A tryptophan on a helical stretch, flanked by leucines, isoleucines and arginines, was the most distinctive residue of this site. The target was a family 25 glycosyl transferase from Betaproteobacteria, and the binder was a 94-residue minibinder. All structures and outcomes here were computed by a structural model and remain unverified by experiment.

Target sequence: MPDYRFPRIVVVSLADAHERRAHMRAQFSRFPALQYEFFDAIRVSNRSSYPADYDDRRRRLLFGDDLRPGEVGCFLSHRTLWQRCAESNDDAWCILEDDIVLLDGFEARIRLLMAHREQWDVVRLMELIPRRGSWTHTRIDEDHVLRAYDRQPSGMQGYLIKPASARRVVEHSNRIVWPVDETLDLYWKHKQRLYTLQPGAIALEPRFDSTIGVRSAKRRPKWRKVQRQLINGIHGAQRRWYNLRQHGVNRDAAAN

Starting binder sequence: SDEFDELDEEVDKLLDSLEDGDEDEAYFHLGGTIDALRKDSDDFDKEDIDEVLEEGEKIKDLFRSGKVSPAELVKATVRFVDDIYDLVRKALKN

The predicted pose of the binder on its target:
């Protein structure tokens, strides 16, 4: 008998996203033993409804723009779930967005991750952006590894998180400046072991439009402001230094 | 396990201070970083550590001078940390 409980599964979805919710119900019908629930995603309509902890001065100083309302809503939704997870008695939460496919073997892969739960703090269940620089943290069975990425794959499509890890991430998300996936990607700040399961347990459903803010590619035309160049340089140094101390001098050259 | 712990702490605080725009705190931890490097000097190739320490002292002079922009201080300090990264990486390969 496993010495853990199966994670609480929560699907982030707008209350009126009927097609997306129907899609997710169909996905879970293939795994009838799994319990899951919807979380009514927080809708943010415009800039005037942004929360008090949106840091508009820092956002404008660093980037010269505001986050889009959908990015703020997504941030609030995931942070609310992190707060609830941190207060829970569960062994982990599995947080999913509503635009994904549960791959064959999804349940078994979650059980595999829980059997190795001492090895991670947060685990992404797919790779949104292909990345190259990585380390194999551990092999968890013949076919699956936990991969530590230098530059994170990003995205909030699906991940496992433990209550203690959620508390740490919440402590480092007190101000809203970056989109939520980029906030999580600042792993040298919250110091949580953020890994990716490879091969993944979920994939994007191509029928739906992109999730607002969680896919944020940062390959926008370069702003002429010096501040963005400076922050990118500082983050690069922080990341390289943290990874040297965590992973030593060796890196896997492997990419997806 | 304890190797480079003080250096790690000071580098972390130095970079955090730069990100926060706290020039006084950055200067304080720059000094701490240099001091930690000197304490660990036997772990490094002498020519390499001497060059990195000289770079650190030059950056202290830039901070004290008040004649360089915050952007120049950040760029110089990030380069210094990257040179420390290379120094430590070489030492860990042994």
């Amino acid at each position: 008998m496993p010495d853990y409980r199966f994670p609480r599964i929560v699907v982030v979805s707008l209350a009126d996203a009927h097609e997306r919710r129907a899609h997710m119900r169909a996905q879970f019908s293939r795994f009838p033993a799994l319990q899951y629930e919807f979380f009514d995603a927080i809708r943010v309509s415009n800039r005037s409804s942004y929360p008090a902890d949106y840091d508009d001065r820092r956002r404008r100083l660093l980037f010269g723009d505001d986050l889009r309302p959908g990015e703020v809503g997504c941030f609030l939704s995931h942070r609310t779930l992190w707060q609830r997870c941190a207060e829970s008695n569960d062994d982990a939460w599995c947080i999913l967005e509503d635009d994904i496919v549960l791959l064959d073997g999804f349940e078994a892969r979650i059980r595999l991750l829980m059997a190795h739960r001492e090895q991670w703090d947060v685990v992404r269940l797919m790779e949104l952006i292909p990345r190259r620089g990585s380390w194999t943290h551990t092999r968890i069975d013949e076919d699956h590894v936990l991969r530590a990425y230098d530059r994170q794959p990003s995205g909030m499509q699906g991940y496992l998180i433990k209550p203690a890890s959620a508390r740490r991430v919440v402590e480092h998300s007190n101000r809203i400046v970056w989109p939520v996936d980029e906030t999580l990607d600042l792993y040298w700040k919250h110091k949580q072991r953020l890994y990716t399961l490879q091969p993944g347990a979920i994939a994007l459903e191509p029928r739906f439009d992109s999730t607002i803010g969680v896919r944020s590619a940062k390959r926008r035309p370069k702003w002429r402001k010096v501040q963005r160049q400076l922050i990118n340089g500082i983050h690069g140094a922080q990341r390289r230094w943290y990874n040297l101390r965590q992973h030593g001098v060796n890196r896997d050259a492997a990419a997806n | 396990s304890d190797e480079f712990d003080e250096l790690d702490e000071e580098v972390d605080k130095l970079l955090d201070s730069l990100e926060d725009g706290d020039e006084d705190e950055a200067y304080f931890h720059l000094g701490g970083t240099i001091d930690a490097l000197r304490k660990d000097s036997d772990d490094f190739d002498k020519e390499d550590i001497d060059e990195v320490l000289e770079e650190g002292e030059k950056i202290k002079d830039l901070f004290r001078s008040g004649k360089v922009s915050p952007a120049e201080l950040v760029k110089a300090t990030v380069r210094f940390v990257d040179d420390i990264y290379d120094l430590v990486r070489k030492a860990l390969k042994n």

The binder's first and fourth helices lay against the target, chiefly between L230 and R245, a stretch that included that tryptophan, W241. Each round made one replacement in the template, meaning the best design so far, and was judged against it.

Round 1 replaced L with H at position 18, in the binder's first helix, where the leucine had rested against the target's I234. The replacement is best thought of as a downgrade to predicted binding, and it was dropped. The model could no longer place the binder with confidence. A polar ring was probably a poor substitute for leucine beside a purely hydrocarbon side chain.

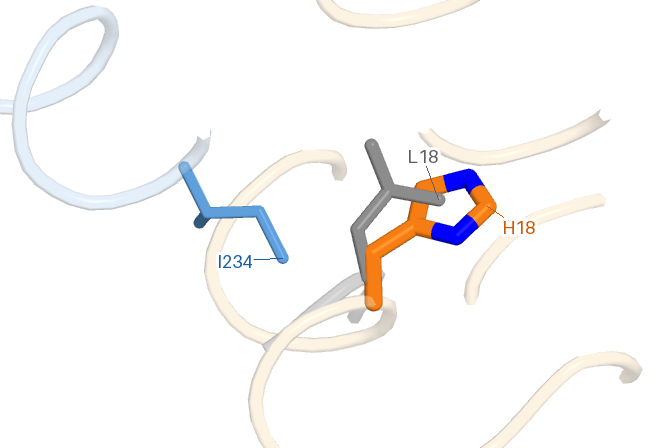
L to H at position 18 beside the target's I234, with the old side chain in gray, the new one in orange and target residues in blue. In every panel, a dashed line is a polar contact in that particular model; some don't hold up in repeat predictions, and the text doesn't count them.

Round 2 tried I to A at position 84, in the fourth helix, where the isoleucine had touched the target's W241. The predicted effect on binding was favorable, and this design became the template. Alanine still touched W241, and the binder's neighboring Y85 now reached it as well. The smaller side chain may have given the bulky indole room to settle against the helix.

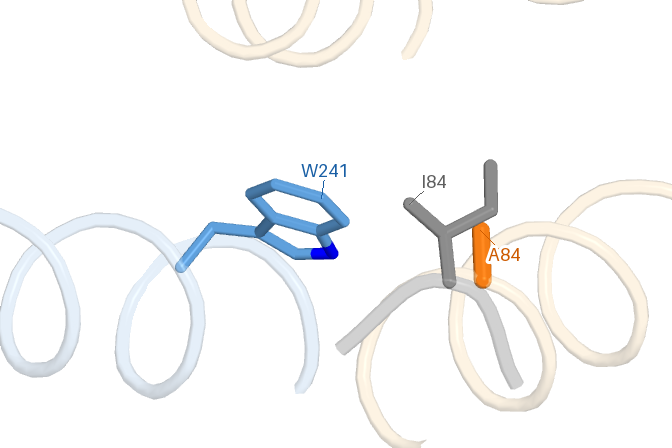
I to A at position 84, with the target's W241.

In round 3 the replacement was V to I at position 11, a first-helix residue that also lay against the target's W241. The short version was likely no change in binding, so the template kept valine. Isoleucine made the same contact, suggesting that one extra carbon fitted but added little.

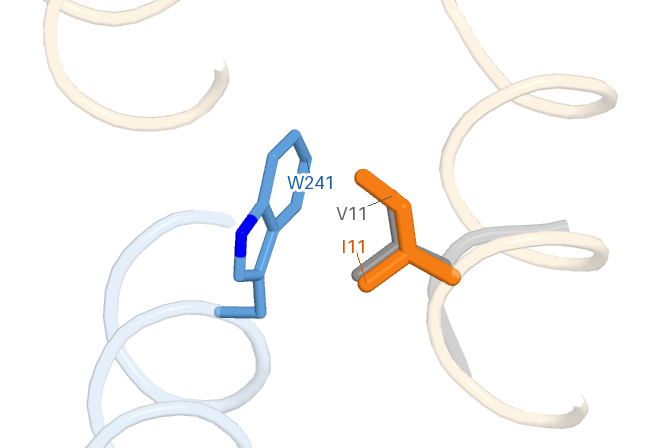
V to I at position 11, with the target's W241.

Round 4 made the replacement S to A at position 1, in the binder's opening loop, where serine had only grazed the target's R245. With the binder so modified, its predicted affinity held steady, and the template stayed as it was. Alanine found no lasting contact with the target. This end of the chain was probably too peripheral to matter.

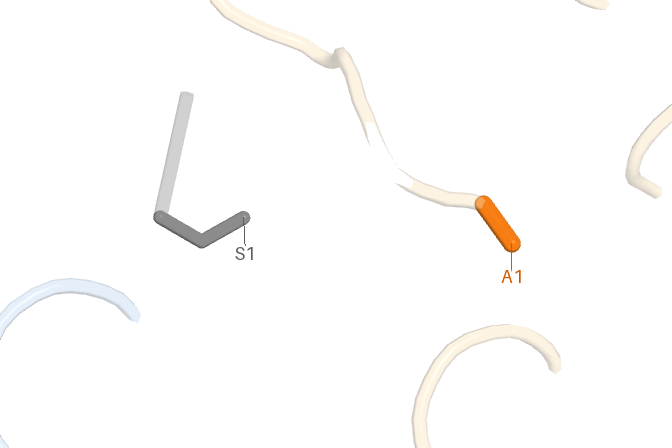
S to A at position 1, with the old binder laid onto the new pose and no target residue near enough to draw.

Round 5 tested Y to F at position 85, in the fourth helix, where the tyrosine had lain against the target's R240, W241 and L244. Put simply, the binder was predicted to stick about as tightly as before, and tyrosine was retained. Phenylalanine kept those contacts, which suggested that the ring did the work and the hydroxyl was dispensable. Elsewhere, the binder's D12 lost its salt bridge to the target's K191, with no evident net cost.

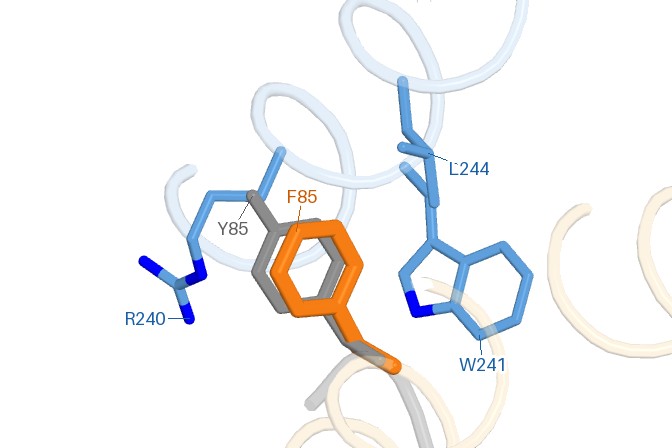
Y to F at position 85, with the target's R240, W241 and L244.

Round 6 brought E to A at position 19, in the first helix. The glutamate had formed salt bridges with the target's R58 and K189, made hydrogen bonds to H235 and Q238, and leaned on I231 and I234. This counted as a severe downgrade to predicted binding and was discarded. No reliable bound arrangement emerged. Alanine has neither the charge nor the reach of glutamate, so the binder likely lost an anchor in this polar, positively charged patch.

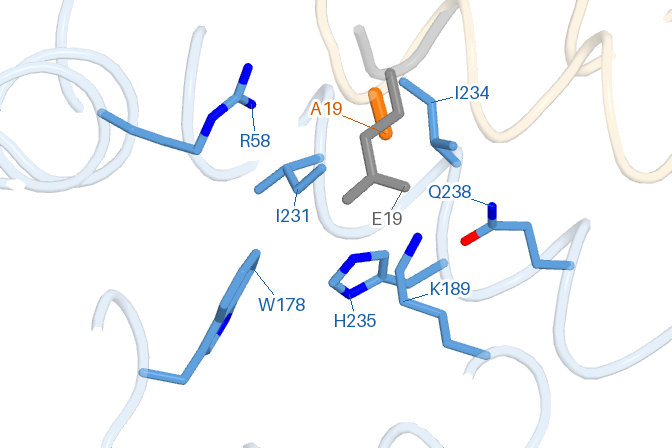
E to A at position 19, with target residues including R58, K189, H235 and Q238.

Round 7 tried V to A at position 78, in the fourth helix, where valine had sat against the target's I234. The computed effect on binding was strongly unfavorable, and the template kept valine. The binder's position on the target became uncertain. Removing the valine's methyl groups plausibly left a gap in the nonpolar packing around I234.

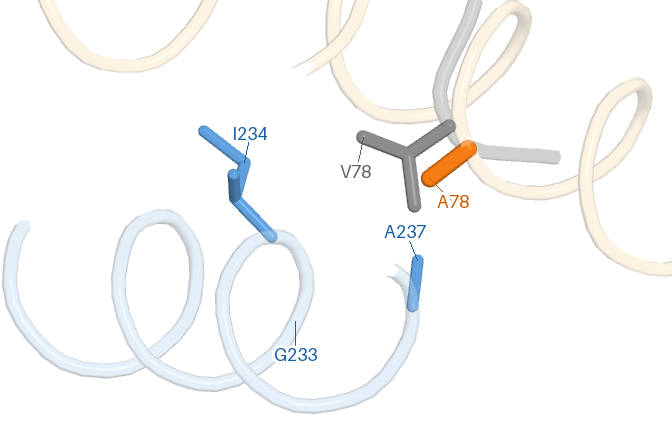
V to A at position 78, with the target's G233, I234 and A237.

In round 8 the replacement was L to I at position 15, where the first-helix leucine had nestled against the target's A237 and Q238. In short, binding was likely much worse, and leucine stayed. The model settled on no trustworthy complex. Since the two residues are isomers, shape was the probable cause: isoleucine branches next to the backbone, which changes its reach and suits a helix less well.

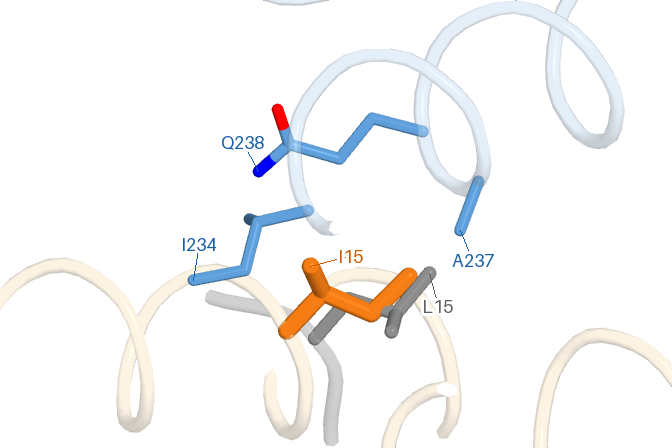
L to I at position 15, with the target's I234, A237 and Q238.

Round 9 made the replacement D to M at position 82, in the fourth helix, where the aspartate had formed a salt bridge with the target's R240. Through this replacement the binder's predicted affinity rose, and the design became the template. Methionine gave up the charge pair and instead lay against both R240 and A237. An arginine has a hydrocarbon stem beneath its charged tip, and covering that stem and the nearby alanine may have been worth more than the salt bridge.

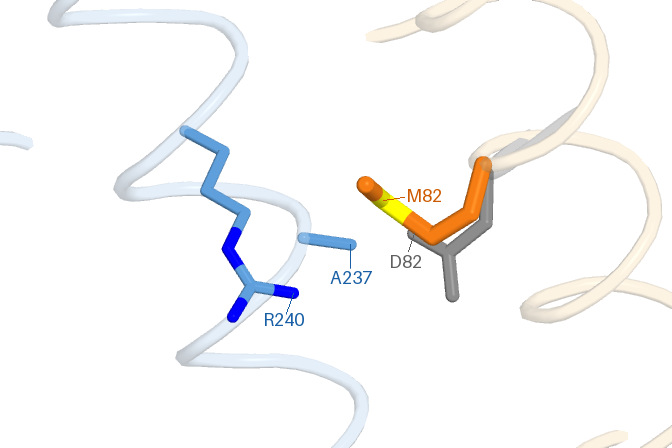
D to M at position 82, with the target's A237 and R240.

Round 10 followed with M to V at position 82, exchanging the methionine that had covered the target's A237 and R240. Put simply, the binder was expected to stick far less tightly, so methionine remained. Valine hardly reached either residue, and a new contact between the binder's V78 and the target's G233 did not compensate. Being nonpolar was evidently not enough, as short, branched valine offered neither methionine's reach nor aspartate's charge.

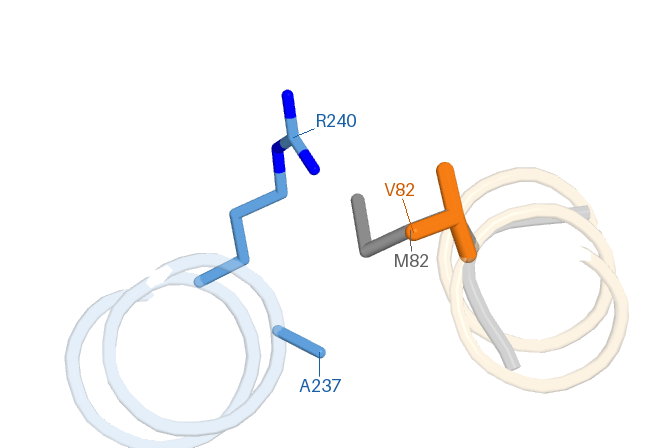
M to V at position 82, with the target's A237 and R240.

Round 11 tested D to F at position 8, in the first helix, where the aspartate had rested on the target's R245 and formed a salt bridge with it. The replacement amounted to an upgrade to predicted binding and was carried into the template. Phenylalanine lay against W241, L244 and R245, while the binder's E9 took up a salt bridge with R245. The ring probably helped by extending the nonpolar interface while its neighbor preserved the charge pairing.

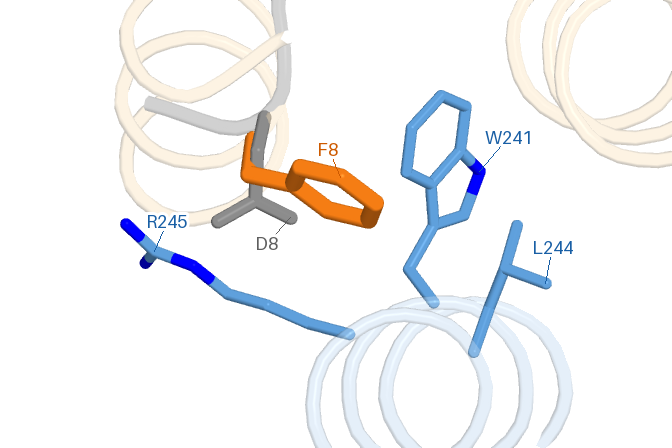
D to F at position 8, with the target's W241, L244 and R245.

Round 12 tried F to L at position 8, exchanging the ring that had spanned the target's W241, L244 and R245. The modelled effect on binding was unfavorable, and phenylalanine was kept. Leucine touched W241 and R245 but missed L244, and the salt bridge from the binder's E9 to R245 disappeared. The spot seemed to reward a broad, flat side chain over a smaller aliphatic one.

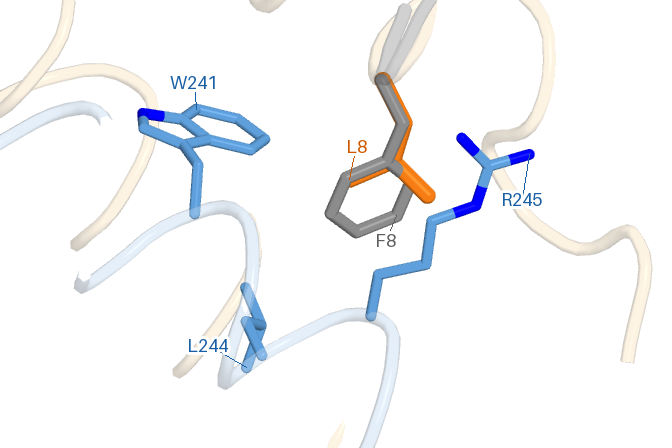
F to L at position 8, with the target's W241, L244 and R245.

In round 13 the replacement was V to W at position 11, where valine had continued to touch the target's W241. The short version was likely much worse binding, and the template was unchanged. The new tryptophan still touched W241, but the binder's E19 lost its hydrogen bond to the target's Q238. Given that isoleucine had been tolerated here, the far larger ring may have crowded the interface and shifted the first helix.

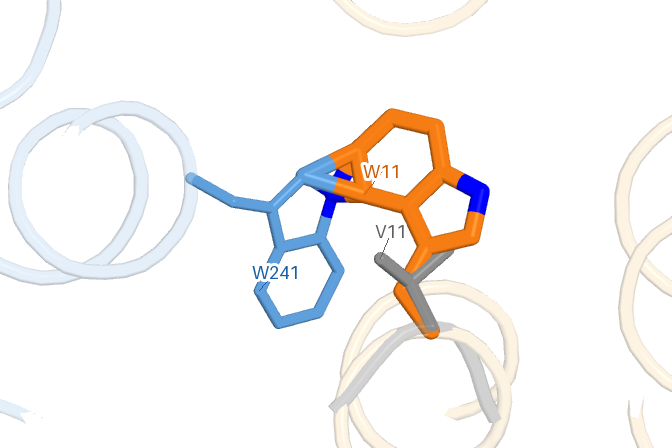
V to W at position 11, with the target's W241.

Round 14 made the replacement E to D at position 9, in the first helix, where the glutamate had paired with the target's R245. The binder's computed affinity held steady through this change, and glutamate stayed. Aspartate formed the same salt bridge, presumably because the flexible arginine could meet an acid of either length.

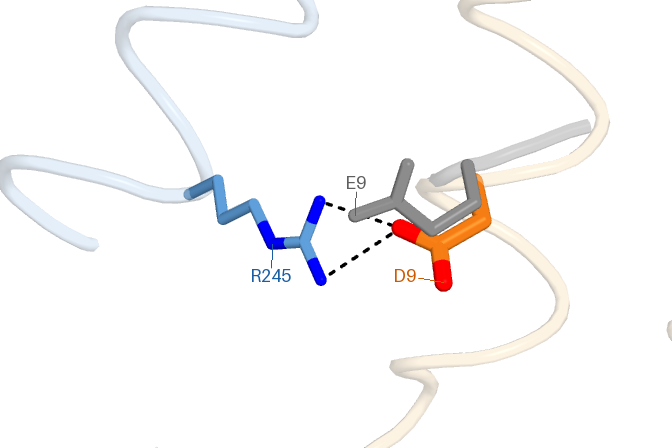
E to D at position 9, with the target's R245.

Round 15 tested K to A at position 93, at the end of the fourth helix, where lysine had touched V249 in a target loop. Put simply, the binder was predicted to stick much as before, and the replacement was not adopted. Alanine also touched V249, so the lysine's length and charge appeared to contribute little at this edge.

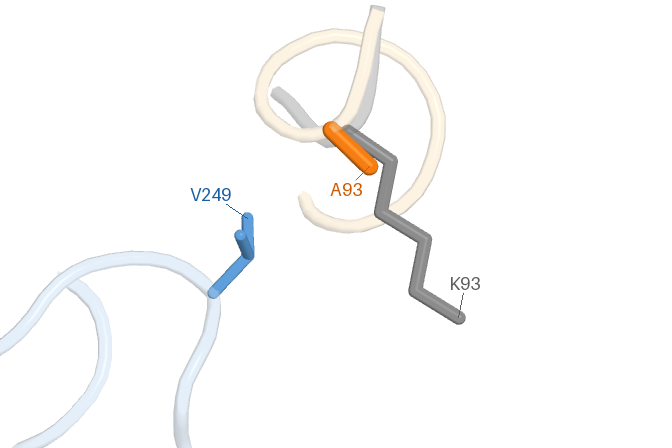
K to A at position 93, with the target's V249.

Round 16 tried K to R at position 75, in the fourth helix, where lysine had lain along the target's L230. This could be thought of as neutral for predicted binding, and the template kept lysine. Arginine held the same contact, probably because either residue could offer a hydrocarbon stem to the leucine.

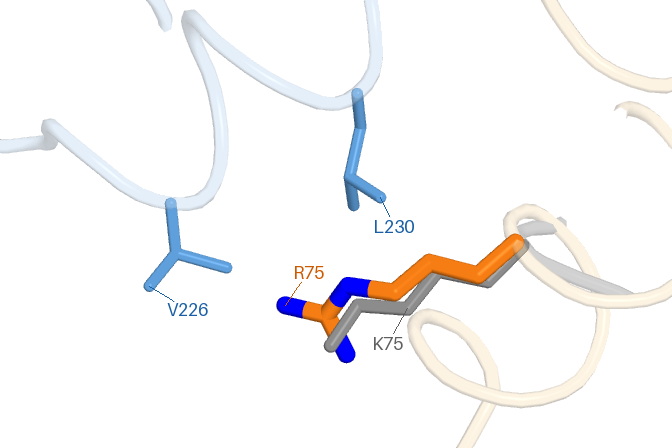
K to R at position 75, with the target's V226 and L230.

The best design overall was the template from round 11, which combined I to A at position 84, D to M at position 82 and D to F at position 8. Its predicted binding was far better than that of the starting design, and the model was confident of its interface.

Final binder sequence: SDEFDELFEEVDKLLDSLEDGDEDEAYFHLGGTIDALRKDSDDFDKEDIDEVLEEGEKIKDLFRSGKVSPAELVKATVRFVMDAYDLVRKALKN

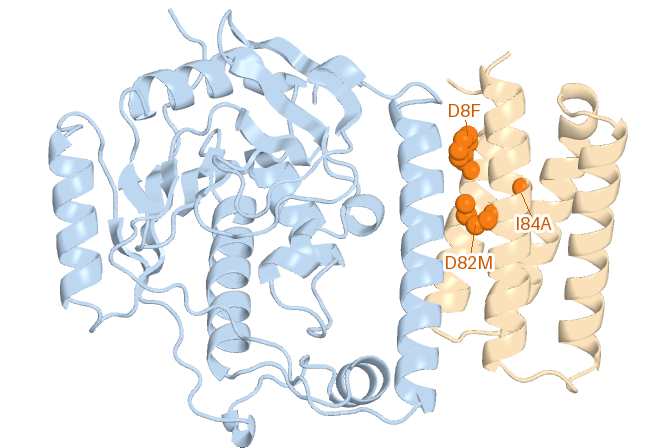
The whole final complex, with the target in pale blue, the binder in pale orange and the side chains that differ from the start as orange spheres.

Overall, the predictions favored closely fitted nonpolar packing along the target's helical stretch, together with a polar anchor. Around the target's W241, they favored an aromatic ring at binder position 8, tyrosine or phenylalanine at 85, valine or isoleucine at 11, and a small residue at 84. Further along, they favored a long, flexible methionine at binder position 82 over the target's A237 and R240, leucine at 15 against A237 and Q238, and valine at 78 and leucine at 18 near I234. The anchor was the binder's E19, facing the target's K189, H235 and Q238, while either acid at binder position 9 could pair with the target's R245.

Binder positions 1, 75 and 93 tolerated the replacements tried without gaining from them. The predictions argued against alanine at 19 or 78, histidine at 18, tryptophan at 11, leucine in place of the ring at 8, and branching next to the backbone in the form of isoleucine at 15 or valine at 82.